Designing a minibinder against HupJ

The target is HupJ, a hydrogenase expression/formation protein from Hyphomicrobiales. The sequence used here may cover just one domain.

Target sequence: MSAATIGERLASIYRAIAEGAMRGMPICNPDLEVQAVGFRGHAGHAIGVVVTPWFMNIVLAEVAGGPALPPARLGDVRAVSLPAGRIEVTVGELDGFGRLDAASLFSPMFGFADPAATYQTAAAAMAALFKPDGYDVPPPARDRRALLFGRGSSAP

Starting binder, 66 residues: PVEEKFPEYLKELMKDVAEEESLSPDEAVERIKKRVEEIYEIAERSGGKFPVSPKMVRLWHNILFV

Predicted starting complex, target first:
């Protein structure tokens, strides 16, 4: 199963969640939709961005026939090496899918006007993660600088 | 039973937090996240005596934040 197929499976699951359990929830931006963006292989795993009306996350997942993700407890934080540097992900799982490690880019999503904006930001994030050190990161497509630091200021 | 109504509890929590005018959207989400984490710890430590299972709380944490 390819990394793109993993992204499509995740989008399908989150789309069902958006249409069901999360439909009409106050934290949802009603102008957005679920997207899987920039999924590709890295170190035998799938990595990409999942966009929902309530979060945007970098995710890592196992690929059938590939290596397992490092064993860990749910909620553990672990470092992942990418071409642009190291990021921290939180170990998780998703019902109907399995192990899913994630790093938050945005939560909530009220700074995004439409799906084109979320797609551009997610694609820029993936491009930035896969550029070698010393390259400029494309600016985010969002207008709220306070959210530029990701999940509540993990960066100084 | 709280287990059968956990999604309803979350909806009410979100409504209450969203209606609190002193909170930014980011602060509201952080409040919700902290509360869900608290409930998980309570359920985990209860040895099965808490009305909502740790698995149910984890499911919703993952829906919301993962």
């Amino acid at each position: 199963m390819s990394a793109a197929t993993i992204g499509e499976r995740l989008a399908s699951i989150y789309r069902a969640i958006a249409e069901g359990a999360m439909r009409g929830m106050p934290i949802c931006n009603p102008d957005l939709e679920v997207q899987a963006v920039g999924f590709r292989g890295h170190a035998g795993h799938a990595i990409g961005v999942v966009v929902t009306p309530w979060f945007m996350n970098i995710v890592l997942a196992e690929v059938a026939g590939g290596p397992a993700l490092p064993p860990a407890r749910l909620g553990d934080v672990r470092a992942v090496s990418l071409p642009a540097g190291r990021i921290e992900v939180t170990v998780g799982e998703l019902d109907g899918f399995g192990r899913l490690d994630a790093a938050s880019l945005f939560s909530p999503m009220f700074g995004f006007a439409d799906p084109a904006a979320t797609y551009q930001t997610a694609a820029a994030a993936m491009a930035a993660l896969f550029k070698p050190d010393g390259y400029d990161v494309p600016p985010p497509a969002r207008d709220r600088r306070a959210l530029l630091f990701g999940r509540g200021s993990s960066a100084p | 039973p709280v287990e059968e109504k956990f999604p309803e509890y979350l909806k009410e929590l979100m409504k209450d937090v969203a209606e609190e005018e002193s909170l930014s959207p980011d602060e509201a989400v952080e409040r919700i996240k902290k509360r869900v984490e608290e409930i998980y710890e309570i359920a985990e430590r209860s040895g099965g005596k808490f009305p909502v299972s740790p698995k149910m709380v984890r499911l919703w944490h993952n829906i919301l934040f993962v």

The site on HupJ combines greasy side chains with exposed backbone. A helix ending in A21 and M22 runs into a loop carrying M25, P26 and I27, which faces the binder's first helix. Another target loop presents S107 and P108 to the second helix. The binder's third helix and tail reach target M22, W54, N57 and E93.

All structures and rankings here are computed, and none reflects a measured affinity. Each candidate is compared with the template, the best design up to that point. Mutations always refer to the binder.

1. Problem: What does N62S do in the third helix? Solution: It ranks far worse. Binder N62 hydrogen-bonds to the backbone of target E93, and with serine there the binder cannot be placed reliably. Serine may be too small to engage this strand.

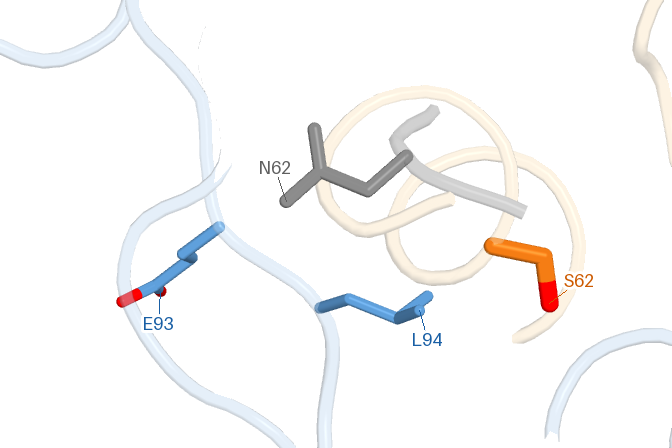
N62S near target E93 and L94, laid onto the earlier pose, with the old side chain gray, the new one orange and target residues blue. Here and below, any dashes link polar atoms that lie close in one sampled model; the discussion ignores those that don't recur across predictions.

2. Problem: How does P7R fare in the first helix? Solution: It ranks far better and becomes the template. Proline has no stable contact, whereas arginine hydrogen-bonds to the backbone of target A21 and R23 and lies against M25. A long side chain tipped with hydrogen-bond donors probably suits the free carbonyls where the target helix ends.

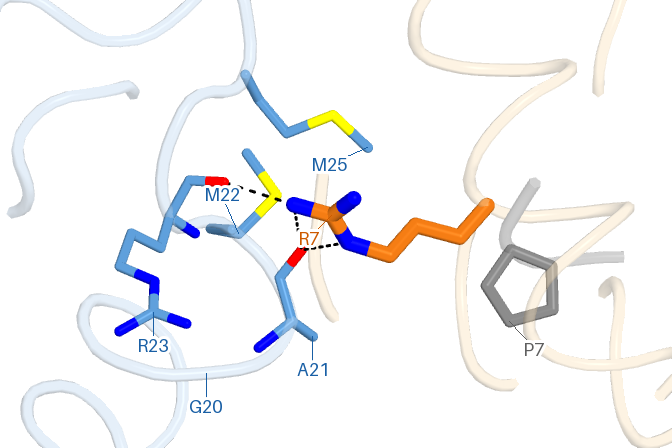
P7R beside target A21, R23 and M25.

3. Problem: What happens with P25I in the second helix? Solution: The candidate underperforms heavily in silico. Both residues rest against target P108, so the contacts do not explain the drop. Proline's rigid ring may help shape this part of the binder.

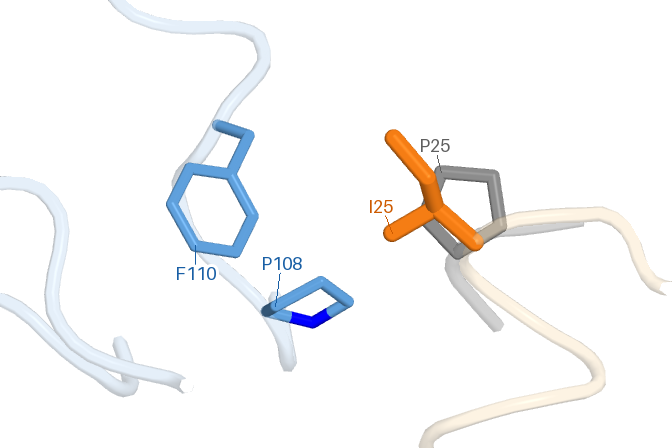
P25I with target P108 and F110.

4. Problem: How does V29A compare, further along that helix? Solution: It ranks worse. Valine touches target S107 and P108, while alanine reaches only P108. The smaller side chain presumably leaves a looser fit against the loop.

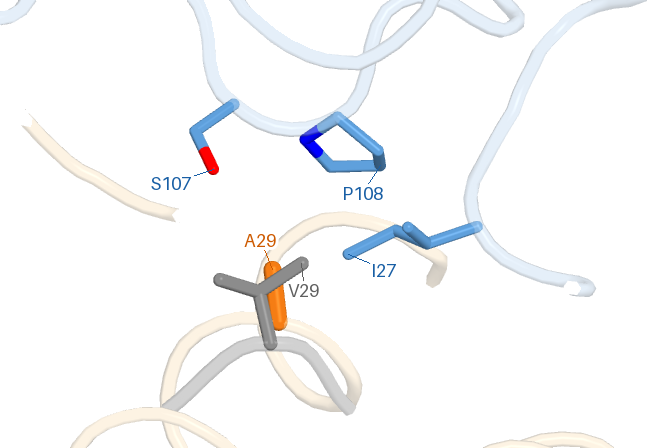
V29A near target I27, S107 and P108.

5. Problem: What is the effect of L64W in the third helix? Solution: It ranks far worse. Leucine nestles against target M22, but the tryptophan candidate has no dependable docking arrangement. The large, rigid ring may not fit the space that leucine fills.

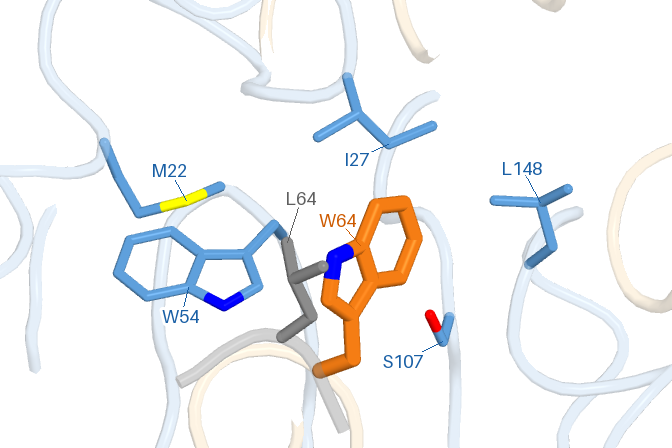
L64W among target M22, I27 and W54.

6. Problem: Where does L10F/K33Y land? Solution: It ranks far below the template. Binder L10 only grazes target M25 and K33 has no lasting contact, yet with aromatic rings at both positions the predicted complex becomes uncertain. The binder's own helix packing could be disturbed, though neither mutation can be singled out.

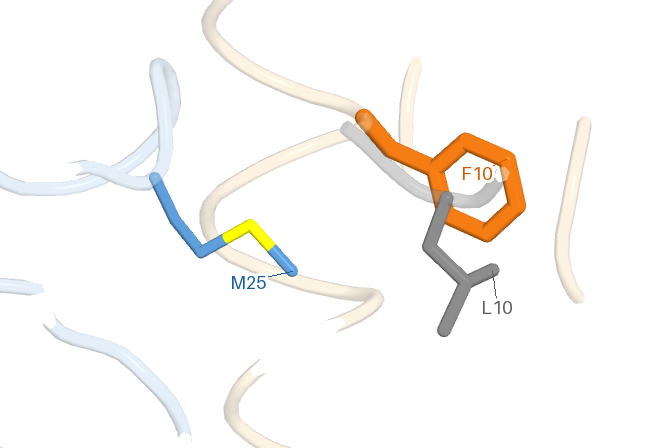
L10F near target M25, laid onto the earlier pose.

7. Problem: What comes of R7K/V29F? Solution: The pair underperforms by a wide margin in silico. Lysine keeps the backbone bond to target A21 and the contact with M25, but loses the bond to R23. Phenylalanine meets target S107 and P108, as valine does. The missing bond, the added bulk or both could be responsible.

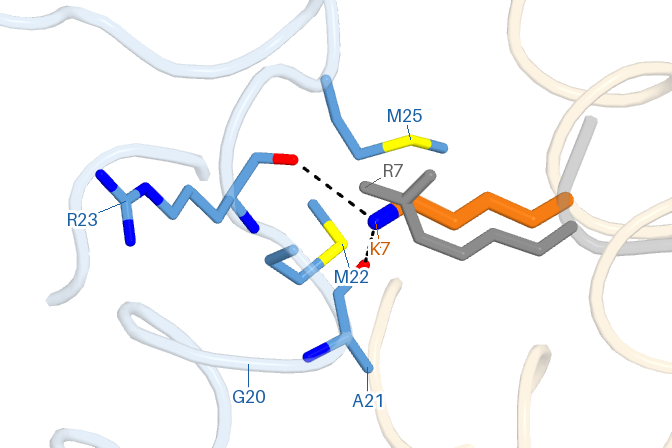
R7K beside target A21, R23 and M25.

8. Problem: How does A18F perform in the first helix? Solution: It ranks better and joins P7R in the template. Alanine makes no consistent contact, while phenylalanine reaches target P26, I27 and F110. Covering this nonpolar patch, which spans two loops, is the likely benefit.

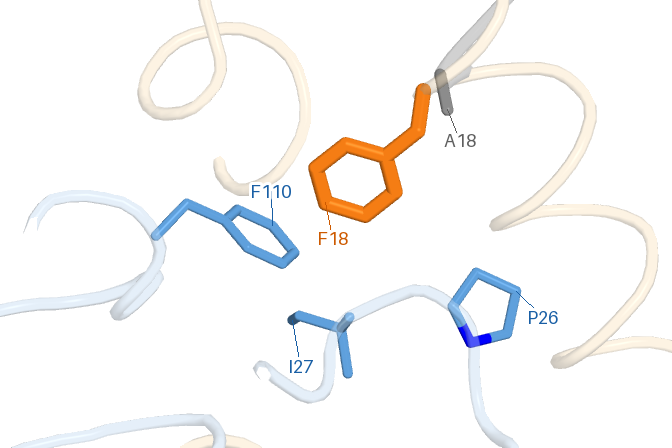
A18F with target P26, I27 and F110.

9. Problem: What does L10R/I63F do? Solution: It ranks far worse. In the template, binder I63 sits against target I17 and M22 and makes a backbone hydrogen bond to W54, while binder L10 skims target M25. The candidate has no reliable placement. Either the new charge or the new ring might be the cause.

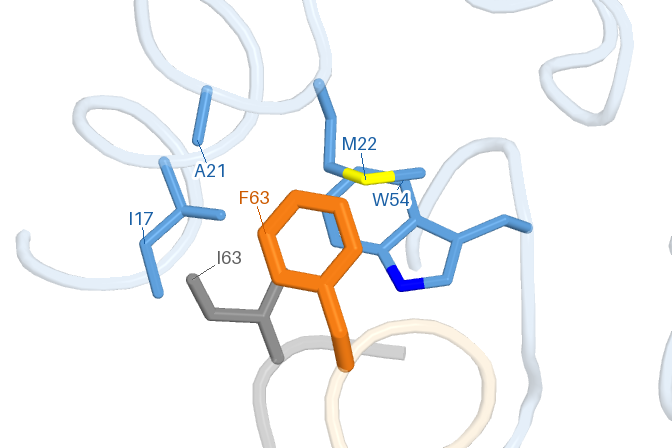
I63F among target I17, A21, M22 and W54.

10. Problem: How does D26E/L59K compare? Solution: It outperforms the template in silico, and both mutations are carried forward. Aspartate only brushes target S107 and P108, whereas the longer glutamate settles against P108. Lysine has less contact with target D95 than leucine does, but a positive charge may suit that acidic neighbor. Binder W60 also loses its contact with target M25. The gain cannot be assigned to either mutation alone.

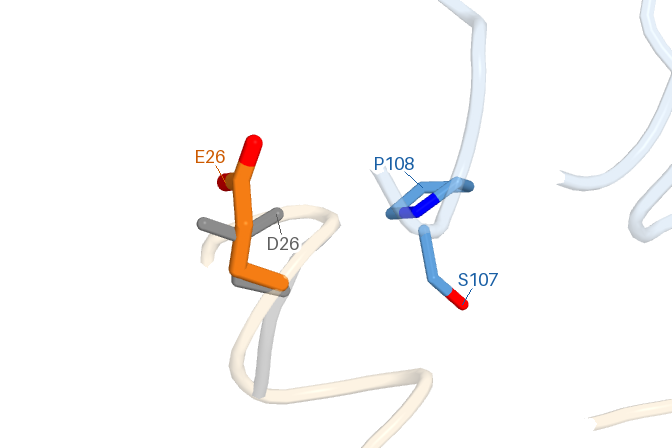
D26E beside target S107 and P108.

11. Problem: What happens with I63V? Solution: It ranks about the same, so the template keeps isoleucine. Valine preserves the contacts with target I17 and M22 and the backbone bond to W54. Isoleucine's extra carbon appears to add little.

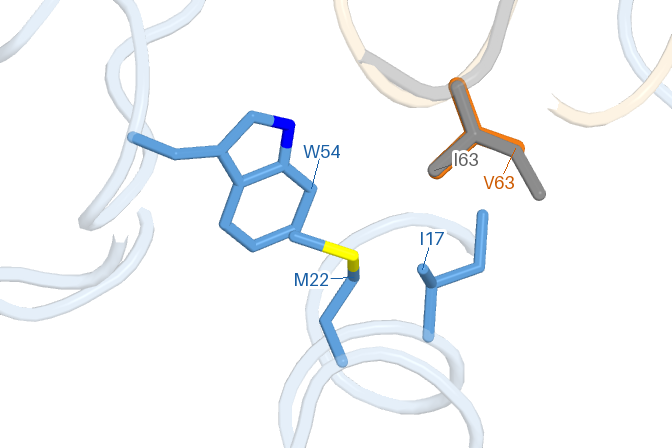
I63V with target I17, M22 and W54.

12. Problem: How does M14F/F65Y fare? Solution: It ranks far worse. Phenylalanine touches target M25, P26 and I27, just as methionine does, but binder K11 loses contact with target P26. At binder position 65, slight contact with target F55 and N57 gives way to a backbone bond to N57. A stiff ring at 14 may shift the first helix, although the pair leaves the cause open.

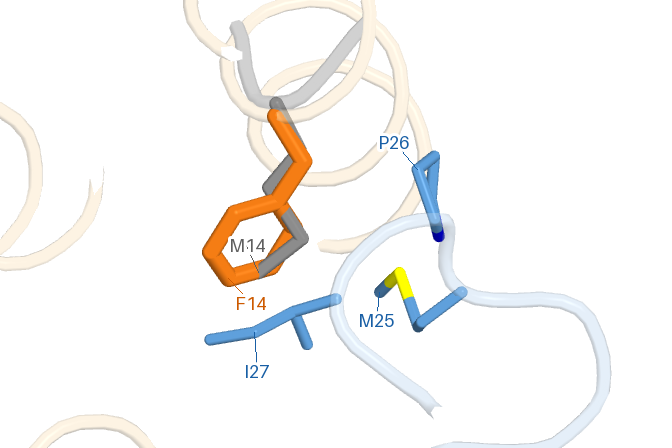
M14F near target M25, P26 and I27, with the old binder laid onto the new pose.

13. Problem: What about M14V alone? Solution: It underperforms in silico. Valine retains target P26 and I27 but no longer reaches M25. Binder R7 also loses target M25, and binder F18 loses target P26. A new salt bridge from binder K59 to target D95 apparently fails to offset the thinner packing along the loop.

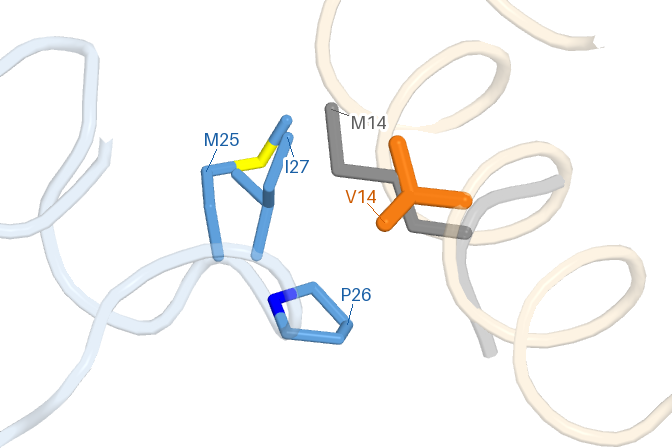
M14V beside target M25, P26 and I27.

14. Problem: Where does K15D/V66T land? Solution: It ranks roughly level with the template and is not kept. Aspartate has less contact with target P26 than lysine does, and binder R7 stops resting against target A21. In the tail, threonine keeps the backbone bond to target N57, adds one to Y14 and touches L100, while binder F65 gains a backbone bond to target N57. Gains and losses may cancel, or each may matter little.

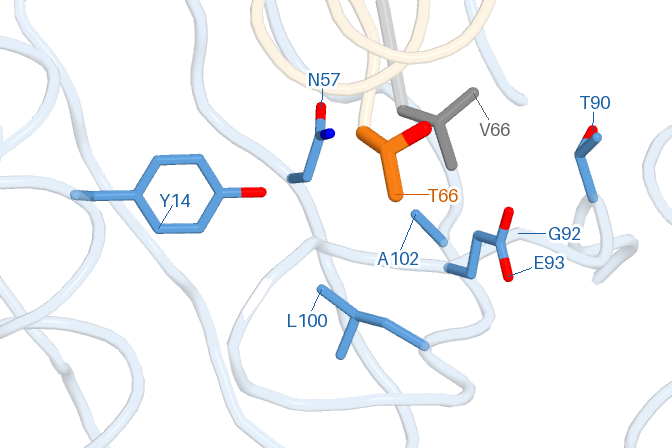
V66T among target Y14, N57 and L100.

15. Problem: What is the effect of R7Y? Solution: The candidate ranks worse. Tyrosine still lies against target M25, but gives up the packing with A21 and the backbone bonds to A21 and R23. This suggests that arginine's polar tip supplies something an aromatic surface cannot replace.

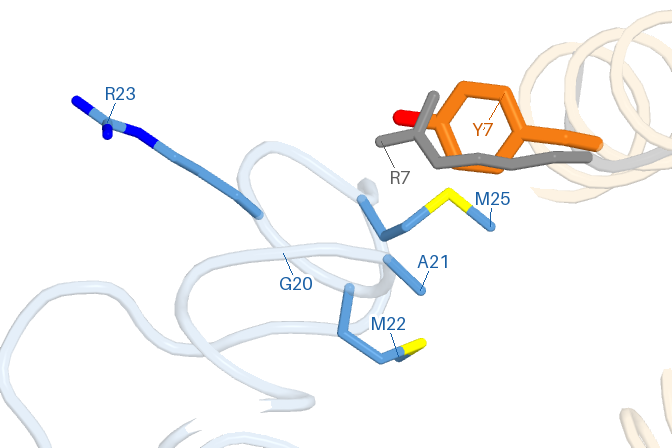
R7Y near target A21, R23 and M25.

16. Problem: How does F18L perform? Solution: The ranking hardly moves, and phenylalanine stays. Leucine covers target P26 and I27 without reaching F110, and binder V29 loses its contact with target I27. Hydrophobic cover of target P26 and I27 therefore seems to be the main contribution of position 18.

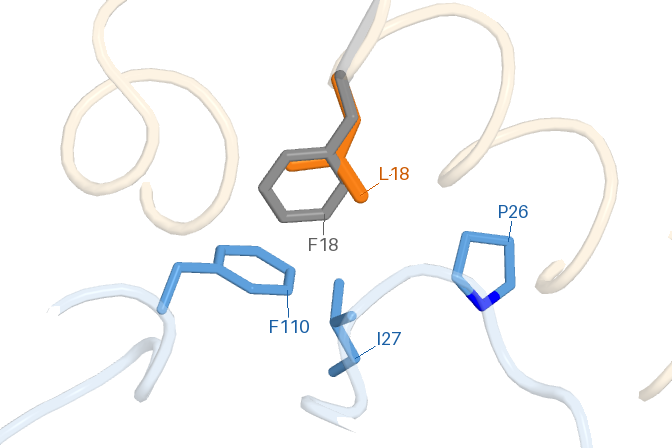
F18L with target P26, I27 and F110.

17. Problem: What comes of I63W? Solution: It roughly ties with the template, which is unchanged. Tryptophan keeps target I17 and the backbone bond to W54, while trading M22 for A21. Binder L64, F65 and V66 gain backbone bonds to target W54, N57 and Y14, respectively, and binder R7 loses its packing with target A21. Since so large a ring is tolerated, bulk at 63 alone is unlikely to explain candidate 9.

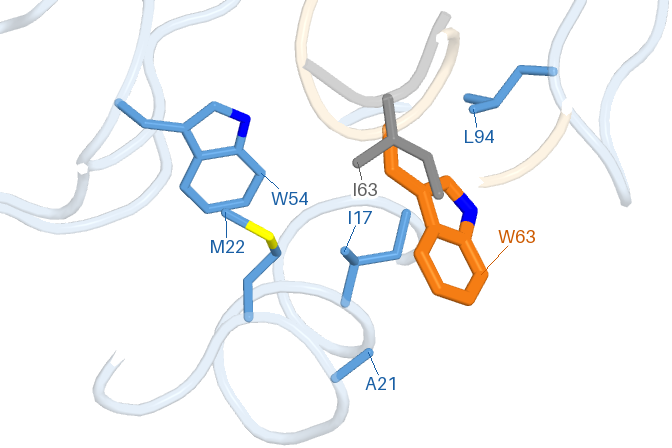
I63W among target I17, A21, M22 and W54.

18. Problem: What does M14I/V66I do? Solution: It ranks about the same, and neither mutation is kept. Isoleucine at 14 loses target M25, while isoleucine at 66 adds a backbone bond to target Y14 and contacts with T90, L100 and A102. Elsewhere, binder W60 regains target M25, binder F18 swaps target P26 for P108, binder F65 bonds to target N57, and binder R7 loses its packing with target A21. The added contacts may compensate for a shorter reach at 14.

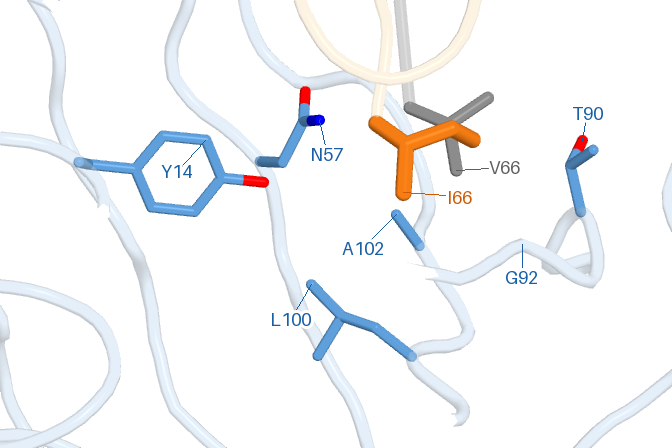
V66I near target Y14, N57, T90, L100 and A102.

19. Problem: How does N62Y compare? Solution: It is about even with the template in silico, so asparagine stays. Tyrosine drops the hydrogen bond to the backbone of target E93 and instead lies along G92 and E93. That bond thus looks replaceable by packing against the same strand, which serine is probably too small to provide.

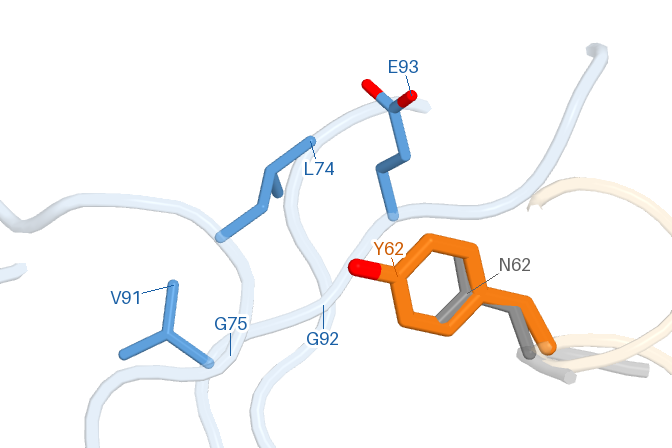
N62Y beside target G92 and E93.

The best design overall is P7R/A18F/D26E/L59K, which ranks far better than the start and has a confidently predicted interface.

Final binder: PVEEKFREYLKELMKDVFEEESLSPEEAVERIKKRVEEIYEIAERSGGKFPVSPKMVRKWHNILFV

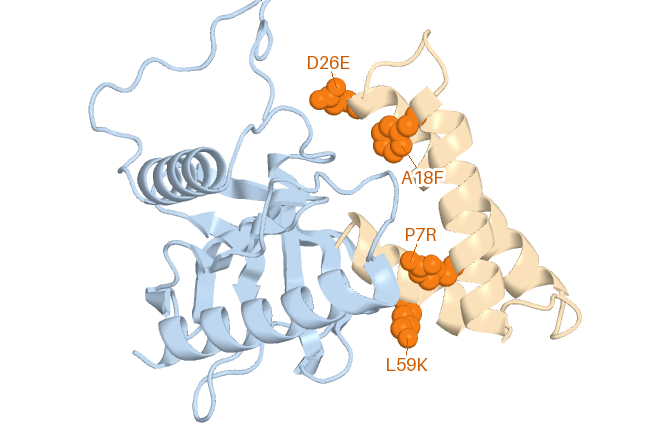
The whole final complex, with the target pale blue, the binder pale orange and the side chains that differ from the start as orange spheres.

So what does HupJ want from a binder? Along the first helix, the predictions favor arginine at 7 to bond with the backbone of target A21 and R23, followed by nonpolar cover for target M25, P26 and I27. Flexible methionine suits binder position 14, and phenylalanine or leucine suits 18. In the second helix, they favor proline at 25 and valine at 29 against the target's P108 loop. Glutamate at 26 and lysine at 59 are favored as a pair.

In the third helix, the predictions favor asparagine or tyrosine at 62 to engage target E93, a hydrophobic residue at 63 near target I17, and leucine at 64 against target M22. Position 63 accepts valine, isoleucine or tryptophan. The tail holds target N57 through a backbone bond, and candidates with extra contacts there show no net gain.

The single mutations to avoid, by these predictions, are R7Y, M14V, P25I, V29A, N62S and L64W. Phenylalanine or arginine at 10 and phenylalanine at 14 or 29 also call for caution, though the evidence against them comes only from paired mutations.